# Fitting an antibody to a mixed-charge surface of USP19

A surface that mixes acidic, basic and hydrophobic side chains across strands and loops is hard to recognize, because a binder must suit each charge and compensate the polar groups it strips of water. Human ubiquitin carboxyl-terminal hydrolase 19 (USP19) posed this problem to an antibody Fv. All structures and outcomes here were computed, and none was tested experimentally.

Target sequence: LAFVKNDSYEKGPDSVVVHVYVKEICRDTSRVLFREQDFTLIFQTRDGNFLRLHPGCGPHTTFRWQVKLRNLIEPEQCTFCFTASRIDICLRKRQSQRWGGLE

Starting design: VH: QVQLVQSGAEVKKPGASVKVSCKASGYTFDDYYIHWVRQAPGQGLEWMGRINPSGGSTKYAPRLQDRVTMTRDTSTSTVYMELSSLRSEDTAVYYCARDEIVGATEVYYFDYWGQGTTVTVSS VL: DVVMTQSPLSLPVTLGQPASISCKSSQSLVYSDGNTYLNWFQQRPGQSPRRLIYKVSNRDSGVPDRFSGSGSGTDFTLKISRVEAEDVGVYYCMQGTHWPYTFGQGTRLEIK

The two are predicted to dock like this:
């Protein structure tokens, strides 16, 4: 079970932005997989604070965080980006409607 | 573990169509694009297009877009490539290959390939 | 379309000697995420292509460490430090950054 600090907000009628607060992501082994109503963040990290929350884990451990979404997205129009301090995920809504929540 | 198993060789006449299958196993079918790449005898590799098995959306190489159709059957984890109006220059080995689906980004490195399907078009 | 140009197209090599294959692209292969999607494939006679190197320099699982990739931007190289008999085949570079995705012409490696 990954303890992943996150928040999210709706950006206009078409998008949801998700911020995941994990540092020092290994870019070569980390990715986000998008489906029509969920996404899975797969990552490795050297973030000491994150790793202390997961006893027995280290920089070689692959973590997974799957979110089942309130509404449908367009997987091929979703994006992600690794920054120095967090992971930014942008979900493209299939229908331009307010979700009122991520899940 | 990961396997892409393709249908057998085909011999066709000009003007006909061919439908080649690629059955995936050993991984989550919906998490990976399936690409098709062909190789004419003695020639290099040509990317034909890809399908997203999750929703069935496709993207085809411009040279082939009028003649190629890709579909999938999620219940059997199988992708199909159909090429119509066959010509002698379509004689080739046809390969399927997979790639992870990573959002809207279309960057590819084809980590596993099928065994190939020989299609011969002769008059 | 991005043109991928390999040299040499034919590469006879003595067993145990090094080999080097050049691949040049007509455009930068650096994607907006900072990665470079330049890949190398080996096709042994009668076989399907096998990925050797992805993202310039990352060796695939099971690929011998005598294979290495390097380069940046538009200029890339595949090196084999000591050619073995099993290395016979055609080597392709491939760019996965720009639609439509394209391959080099191939370099045929043979033992002389």
């Amino acid at each position: 079970l990954a303890f992943v600090k996150n928040d999210s907000y709706e950006k206009g009628p078409d998008s949801v932005v998700v911020h995941v607060y994990v540092k020092e992501i290994c870019r070569d082994t980390s990715r986000v997989l998008f489906r029509e109503q969920d996404f899975t963040l797969i990552f490795q990290t050297r973030d000491g604070n994150f790793l202390r929350l997961h006893p027995g884990c280290g920089p070689h451990t692959t973590f997974r965080w799957q979110v089942k979404l309130r509404n449908l997205i367009e997987p091929e129009q979703c994006t992600f980006c690794f920054t120095a301090s967090r992971i930014d995920i942008c979900l493209r809504k299939r229908q331009s409607q307010r979700w009122g929540g991520l899940e | 573990q990961v396997q892409l198993v393709q249908s057998g060789a085909e011999v066709k006449k000009p003007g006909a169509s061919v439908k080649v299958s690629c059955k995936a196993s050993g991984y989550t079918f919906d998490d990976y694009y399936i690409h098709w790449v062909r190789q004419a005898p003695g020639q290099g590799l040509e990317w034909m297009g890809r399908i997203n098995p999750s929703g069935g959306s496709t993207k085809y190489a411009p040279r082939l877009q009028d003649r190629v159709t890709m579909t999938r059957d999620t219940s059997t984890s199988t992708v199909y490539m159909e090429l119509s109006s066959l010509r002698s220059e379509d004689t080739a080995v046809y390969y399927c290959a997979r790639d992870e689906i990573v959002g809207a980004t279309e960057v590819y490195y084809f980590d596993y390939w099928g065994q190939g399907t020989t299609v011969t078009v002769s008059s | 379309d991005v043109v991928m140009t390999q040299s040499p197209l034919s590469l006879p090599v003595t067993l145990g000697q090094p080999a080097s294959i050049s691949c040049k692209s007509s455009q930068s292969l650096v994607y907006s995420d900072g990665n470079t999607y330049l890949n190398w494939f080996q096709q042994r006679p009668g076989q399907s292509p096998r990925r050797l190197i992805y993202k310039v320099s990352n060796r695939d699982s099971g690929v011998p460490d005598r294979f290495s990739g390097s380069g940046s931007g538009t200029d890339f190289t595949l090196k084999i430090s000591r050619v073995e008999a099993e290395d016979v085949g055609v080597y392709y570079c491939m760019q996965g950054t720009h639609w439509p995705y394209t391959f080099g012409q191939g370099t045929r490696l043979e033992i002389k």

Numbering is sequential along each chain. H: and L: mark the binder's heavy and light chains, and unprefixed residues belong to the target. Each trial mutated the template, meaning the best design so far.

## Trial 1

H:D30T + H:N52H removed a charge from CDR-H1 and put an imidazole in CDR-H2. The starting design had no reliable placement on the target, so the old contacts were unknown. As a result of these mutations, predicted affinity was neither gained nor lost. The variant was equally hard to place, and the template stayed.

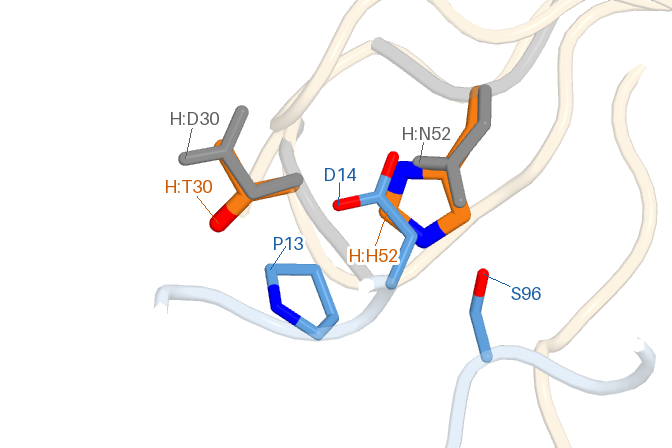
H:N52H + H:D30T with Pro13, Asp14 and Ser96, the old binder laid onto the new pose (old side chains gray, new orange, target residues blue). Here and below, any dashes link polar atoms that lie close in one sampled model; only those that persist from model to model count as bonds in the text.

## Trial 2

H:R50N replaced a long cation in CDR-H2, its partners also unknown, with a short amide. The variant's computed affinity, set against the template, came out even. No credible binding geometry emerged, and H:Arg50 was retained.

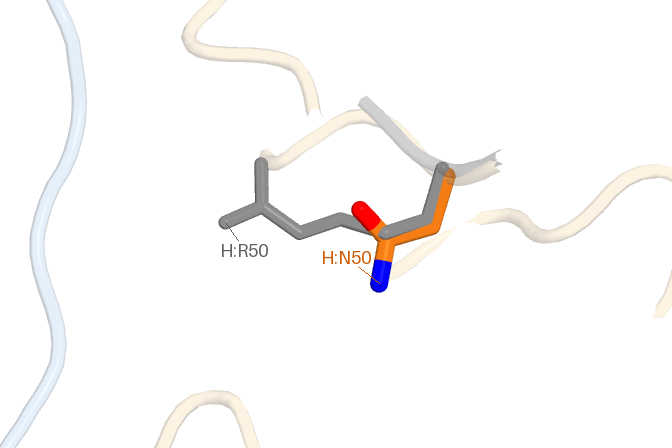
H:R50N, the old binder laid onto the new pose, with no target residue close enough to draw.

## Trial 3

L:N35F exchanged a CDR-L1 amide with no assignable contacts for an aromatic ring. So mutated, the binder was predicted to bind far more strongly. It took up a definite position, with L:Phe35 against Arg27 and Asp28. The ring may have offered this loop a broad surface to rest on. The variant became the template.

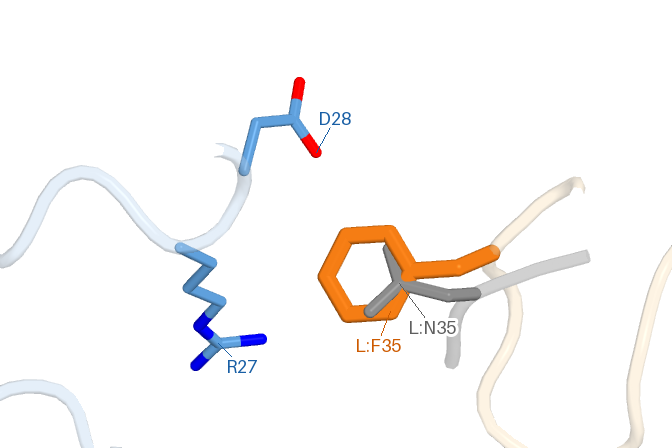
L:N35F with Arg27 and Asp28.

## Trial 4

H:Y33R + L:N58L altered a CDR-H1 tyrosine that grazed Glu76 and a CDR-L2 asparagine that brushed Asp28 and Thr29. Against the template, modelled binding was far weaker. The complex lost its defined geometry, and both mutations were dropped. Arginine near Glu76 looked complementary, but losing the ring, or placing leucine beside a polar loop, may have cost more.

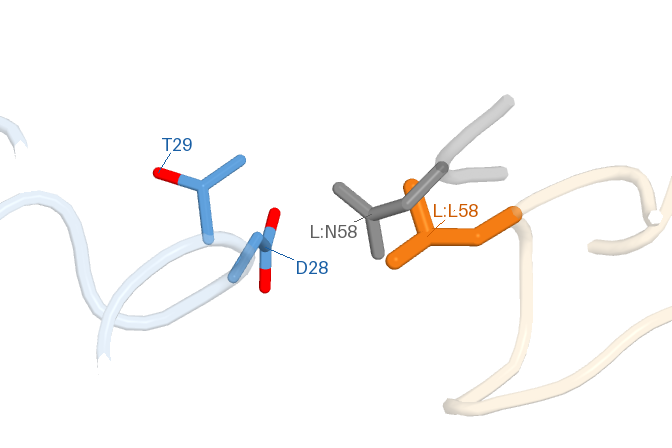
L:N58L with Asp28 and Thr29.

## Trial 5

H:Y33N + H:S54K removed the same ring beside Glu76 and replaced a CDR-H2 serine hydrogen-bonded to Glu36. As a result, much predicted affinity was lost. The variant had no dependable placement and was discarded. Lysine may have been too long for the serine's role, although loss of the tyrosine, shared with trial 4, could also explain the result.

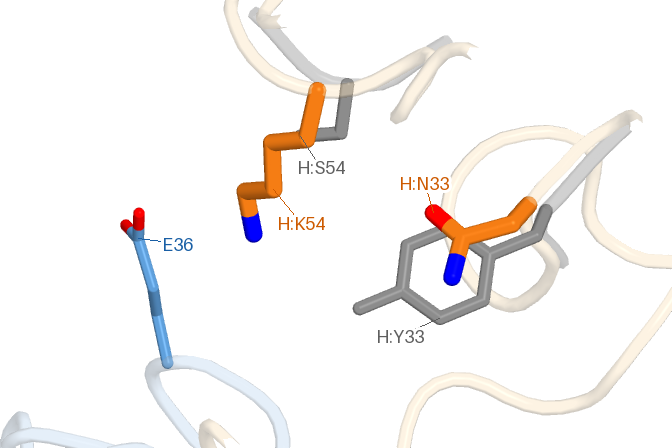
H:S54K + H:Y33N with Glu36, the old binder laid onto the new pose.

## Trial 6

H:D30T + H:K59Y + L:F35N changed two heavy-chain residues without steady contacts and withdrew the ring from Arg27 and Asp28. Computed affinity came out far behind the template's. No clear pose survived, and the template stood. Losing L:Phe35 was a plausible cause, though the mutations were not separated.

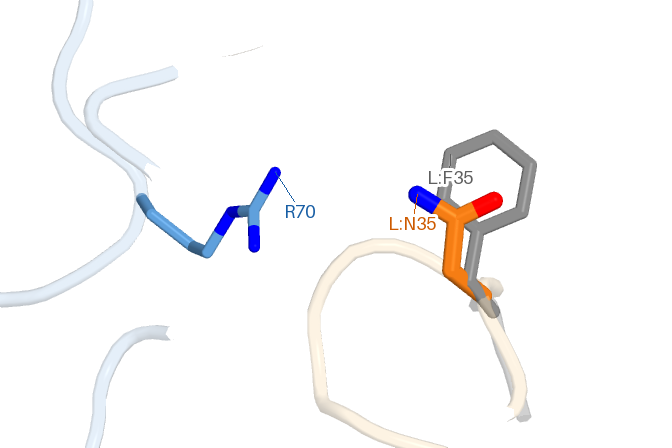
L:F35N with Arg70, the old binder laid onto the new pose.

## Trial 7

H:D30T + L:F35N + L:N58R repeated two of those mutations, again taking the ring from Arg27 and Asp28, and replaced the asparagine skimming Asp28 and Thr29. This binder was expected to bind slightly more strongly, and it became the template.

L:Asn35 hydrogen-bonded to the backbone of Arg27 and Asp28, L:Arg58 lay against Thr29, and H:Thr30 made no lasting contact. Phenylalanine was thus dispensable in this setting. The contrast with trial 6 could reflect gaining L:Arg58, keeping H:Lys59, or both.

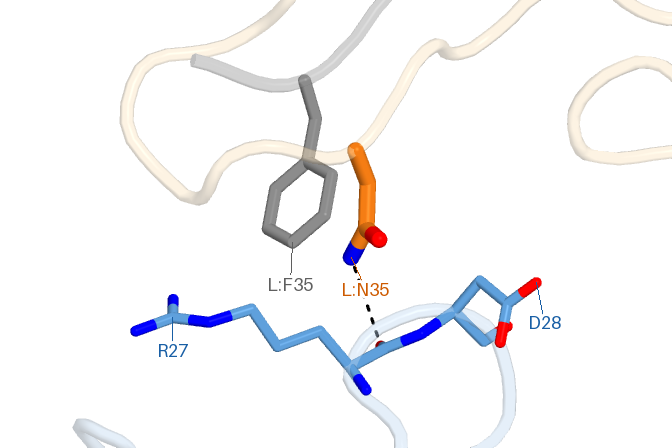
L:F35N with Arg27 and Asp28.

## Trial 8

H:S57Y + L:R58N replaced a CDR-H2 serine hydrogen-bonded to Glu76 and the arginine resting on Thr29. Relative to the template, predicted binding was weaker. H:Tyr57 only grazed Glu76, and L:Asn58 only brushed Asp28 and Thr29, although L:Lys55 gained a hydrogen bond to the Arg27 backbone. That gain apparently did not cover the losses, and the pair was dropped.

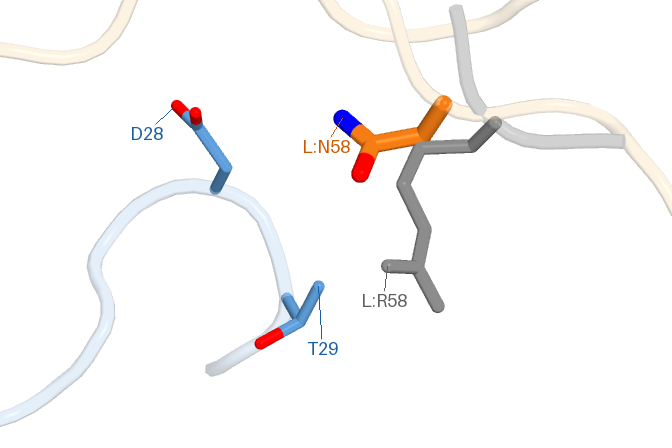
L:R58N with Asp28 and Thr29.

## Trial 9

L:Y31H + L:S32Y + L:R58N changed two CDR-L1 residues lacking steady contacts and again took the arginine from Thr29. As a result, predicted affinity was probably lost. The variant could not be placed reliably, so contacts offered no explanation. The template was kept.

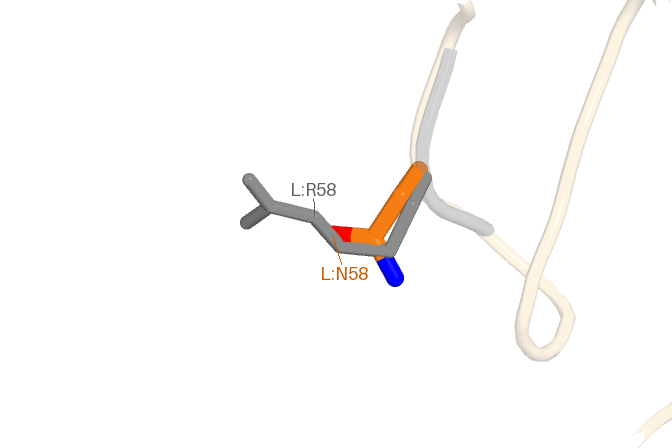
L:R58N, the old binder laid onto the new pose, with no target residue close enough to draw.

## Trial 10

H:V102I enlarged a CDR-H3 valine that lightly touched Arg31, Val32, Leu33, Phe34 and Phe80. The variant's modelled affinity came out slightly ahead. H:Ile102 packed against Arg31, perhaps because the extra carbon reached that residue's aliphatic stem. The mutation was carried forward.

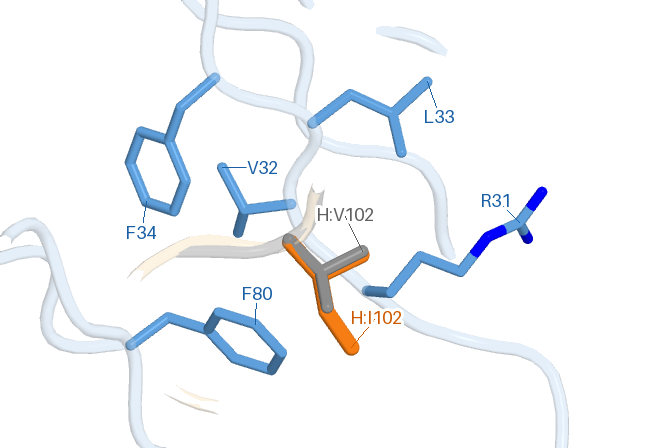
H:V102I with Arg31, Val32, Leu33, Phe34 and Phe80.

## Trial 11

H:E106P + L:R58N removed a CDR-H3 carboxylate lying close to Glu76 and an arginine that now formed a salt bridge with Asp28. With these mutations, the binder was predicted to bind more strongly, and both entered the template.

H:Pro106 had no consistent partner, L:Asn58 packed against Asp28, and L:Lys55 lost a hydrogen bond to the Asp28 backbone. Since polar bonds were given up, relief of repulsion with Glu76 seemed the likeliest explanation. Proline may also have stiffened the loop, but neither mutation was tested alone.

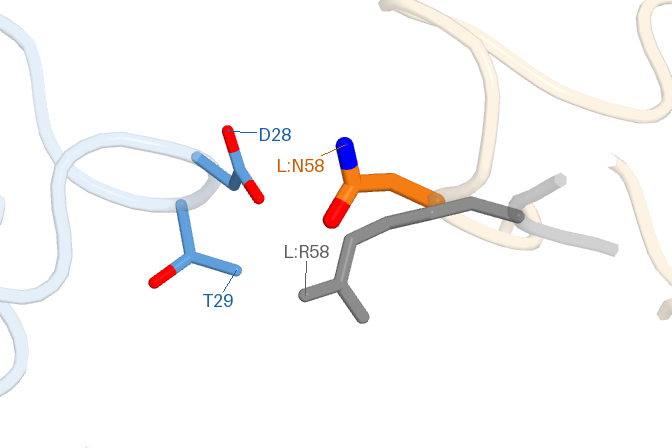
L:R58N with Asp28 and Thr29.

## Trial 12

L:N58Q lengthened the amide resting on Asp28. Compared with the template, computed binding was about equivalent. L:Gln58 added a hydrogen bond to Asp28, H:Tyr33 gained one to Glu76, and H:Ile102 settled against Val32 and Leu33. Desolvation and lost flexibility may have offset these additions. The mutation was not adopted.

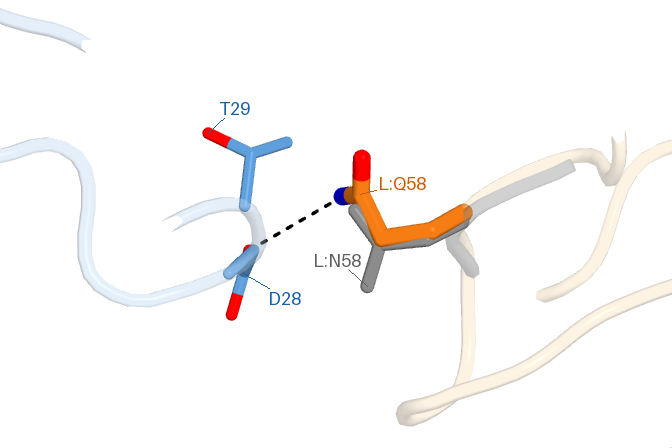
L:N58Q with Asp28 and Thr29.

## Trial 13

H:I102V + H:P106D + H:V107Y shortened the isoleucine, which in this template only skimmed Arg31 through Phe34 and Phe80, and changed two CDR-H3 residues without stable contacts. As a result, a large amount of modelled affinity was lost. The pose became uncertain and the variant was set aside. Aspartate may have revived the repulsion with Glu76, although the bulky tyrosine could also have disturbed the loop.

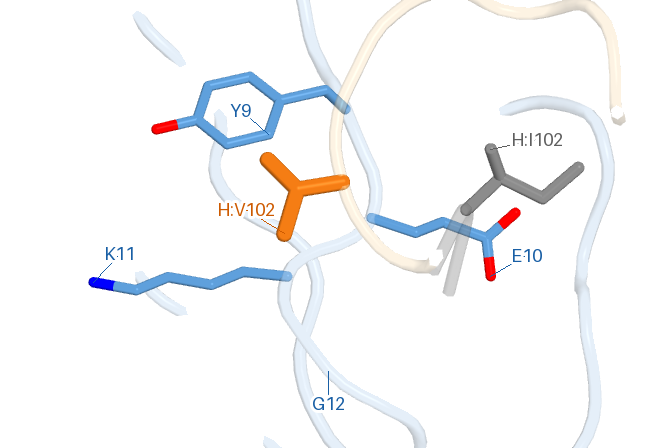
H:I102V with Tyr9, Glu10, Lys11 and Gly12, the old binder laid onto the new pose.

## Trial 14

H:S57R put a cation in place of the serine hydrogen-bonded to Glu76. Predicted affinity, set against the template, came out about even. H:Arg57 formed salt bridges with Glu36, Glu74 and Glu76, while H:Asp31 paired with Arg35 and L:Lys55 with Asp28. However, the new arginine lay near Arg94, H:Arg50 lost its bridge to Glu76, and L:Lys55 lost its packing on Asp28. Gains and costs apparently cancelled, and serine stayed.

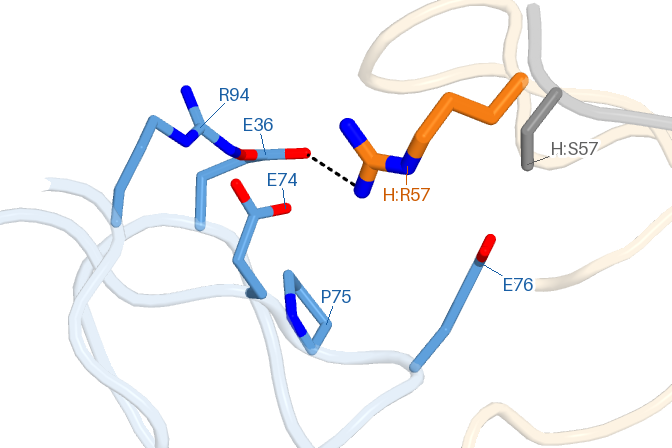
H:S57R with Glu36, Glu74, Pro75, Glu76 and Arg94.

## Trial 15

H:Y33R + H:I102V + H:P106E replaced the ring now packed against Glu76, the isoleucine skimming the strands, and the proline that had no steady partner. So changed, the binder was expected to bind far less strongly. It had no trustworthy pose and was not kept. Losing H:Tyr33 and restoring an acid at H:106 both echoed earlier setbacks, and either could have been responsible.

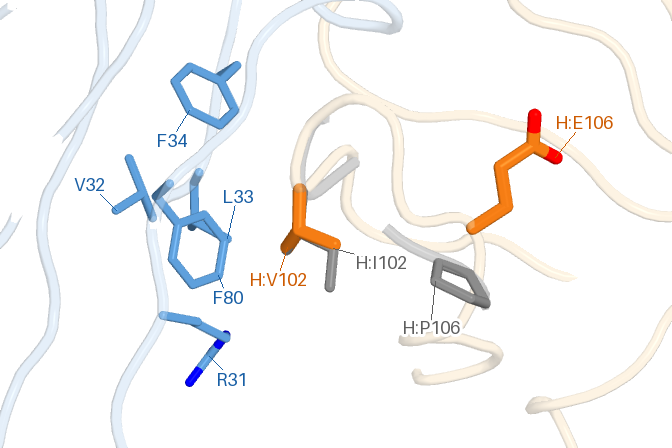
H:I102V + H:P106E with Arg31, Val32, Leu33, Phe34 and Phe80.

## Trial 16

H:I102L moved the branch point of the side chain lightly touching Arg31 through Phe34 and Phe80. Against the template, modelled binding was roughly equivalent. H:Leu102 lay against Arg31 and Leu33, suggesting that this patch accepted either isomer. Isoleucine was retained.

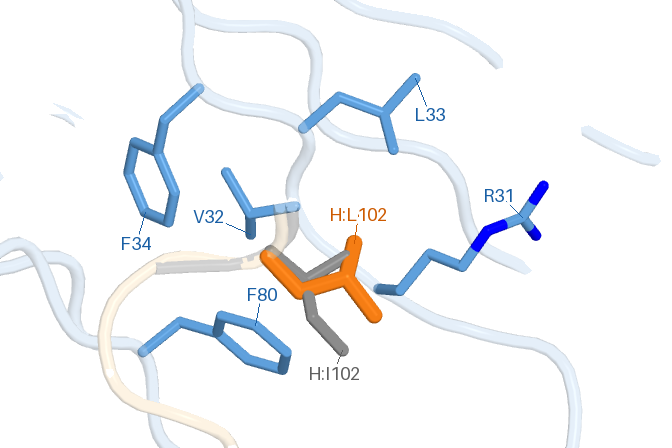
H:I102L with Arg31, Val32, Leu33, Phe34 and Phe80.

## What the site asked of a binder

The best design was the template from trial 11: VH: QVQLVQSGAEVKKPGASVKVSCKASGYTFTDYYIHWVRQAPGQGLEWMGRINPSGGSTKYAPRLQDRVTMTRDTSTSTVYMELSSLRSEDTAVYYCARDEIIGATPVYYFDYWGQGTTVTVSS VL: DVVMTQSPLSLPVTLGQPASISCKSSQSLVYSDGNTYLNWFQQRPGQSPRRLIYKVSNRDSGVPDRFSGSGSGTDFTLKISRVEAEDVGVYYCMQGTHWPYTFGQGTRLEIK

It differed from the start by H:D30T + H:V102I + H:E106P, the light chain having returned to its original sequence. Its predicted binding was far better than the start's, and its interface was modelled with moderate confidence.

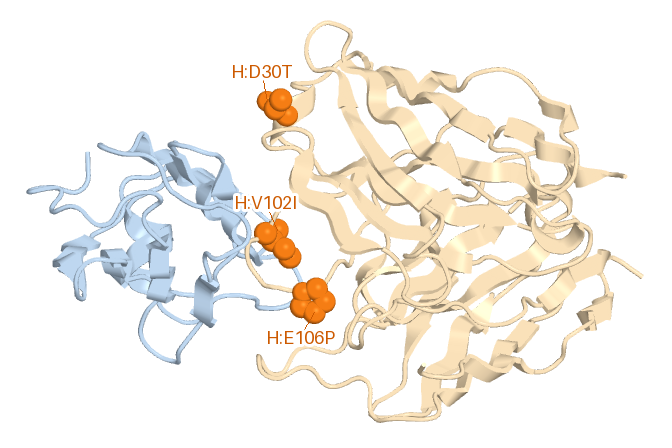
The final complex, target pale blue and binder pale orange, with side chains that differ from the start as orange spheres.

The predictions favored meeting the target's acidic loop residues with compact hydrogen-bond donors, a cation and an aromatic ring. Glu76 was held by H:Asn52, H:Ser57, a salt bridge from H:Arg50 and packing from H:Tyr33. H:Ser54 bonded to Glu36, and H:Asp31 rested on neighboring Arg35.

In CDR-H3 they favored an acid at H:Glu100 to pair with Arg31, and backbone hydrogen bonds from H:Ile101 to Phe34 and from H:Ala104 to Cys78, although these positions were never varied. Isoleucine or leucine suited H:102, and uncharged proline suited H:106. The light chain met Arg27 and Asp28 through the L:Asp33 backbone, L:Lys55 and an amide of either length at L:58.

The predictions argued against an acid at H:106 and against replacing H:Tyr33, lengthening H:Ser54 to lysine or putting tyrosine at H:57, though each warning rested on combined mutations. Extra hydrogen bonds and salt bridges did not necessarily raise computed affinity. The favored binder kept its existing partners around Glu76 and held negative charge away from it.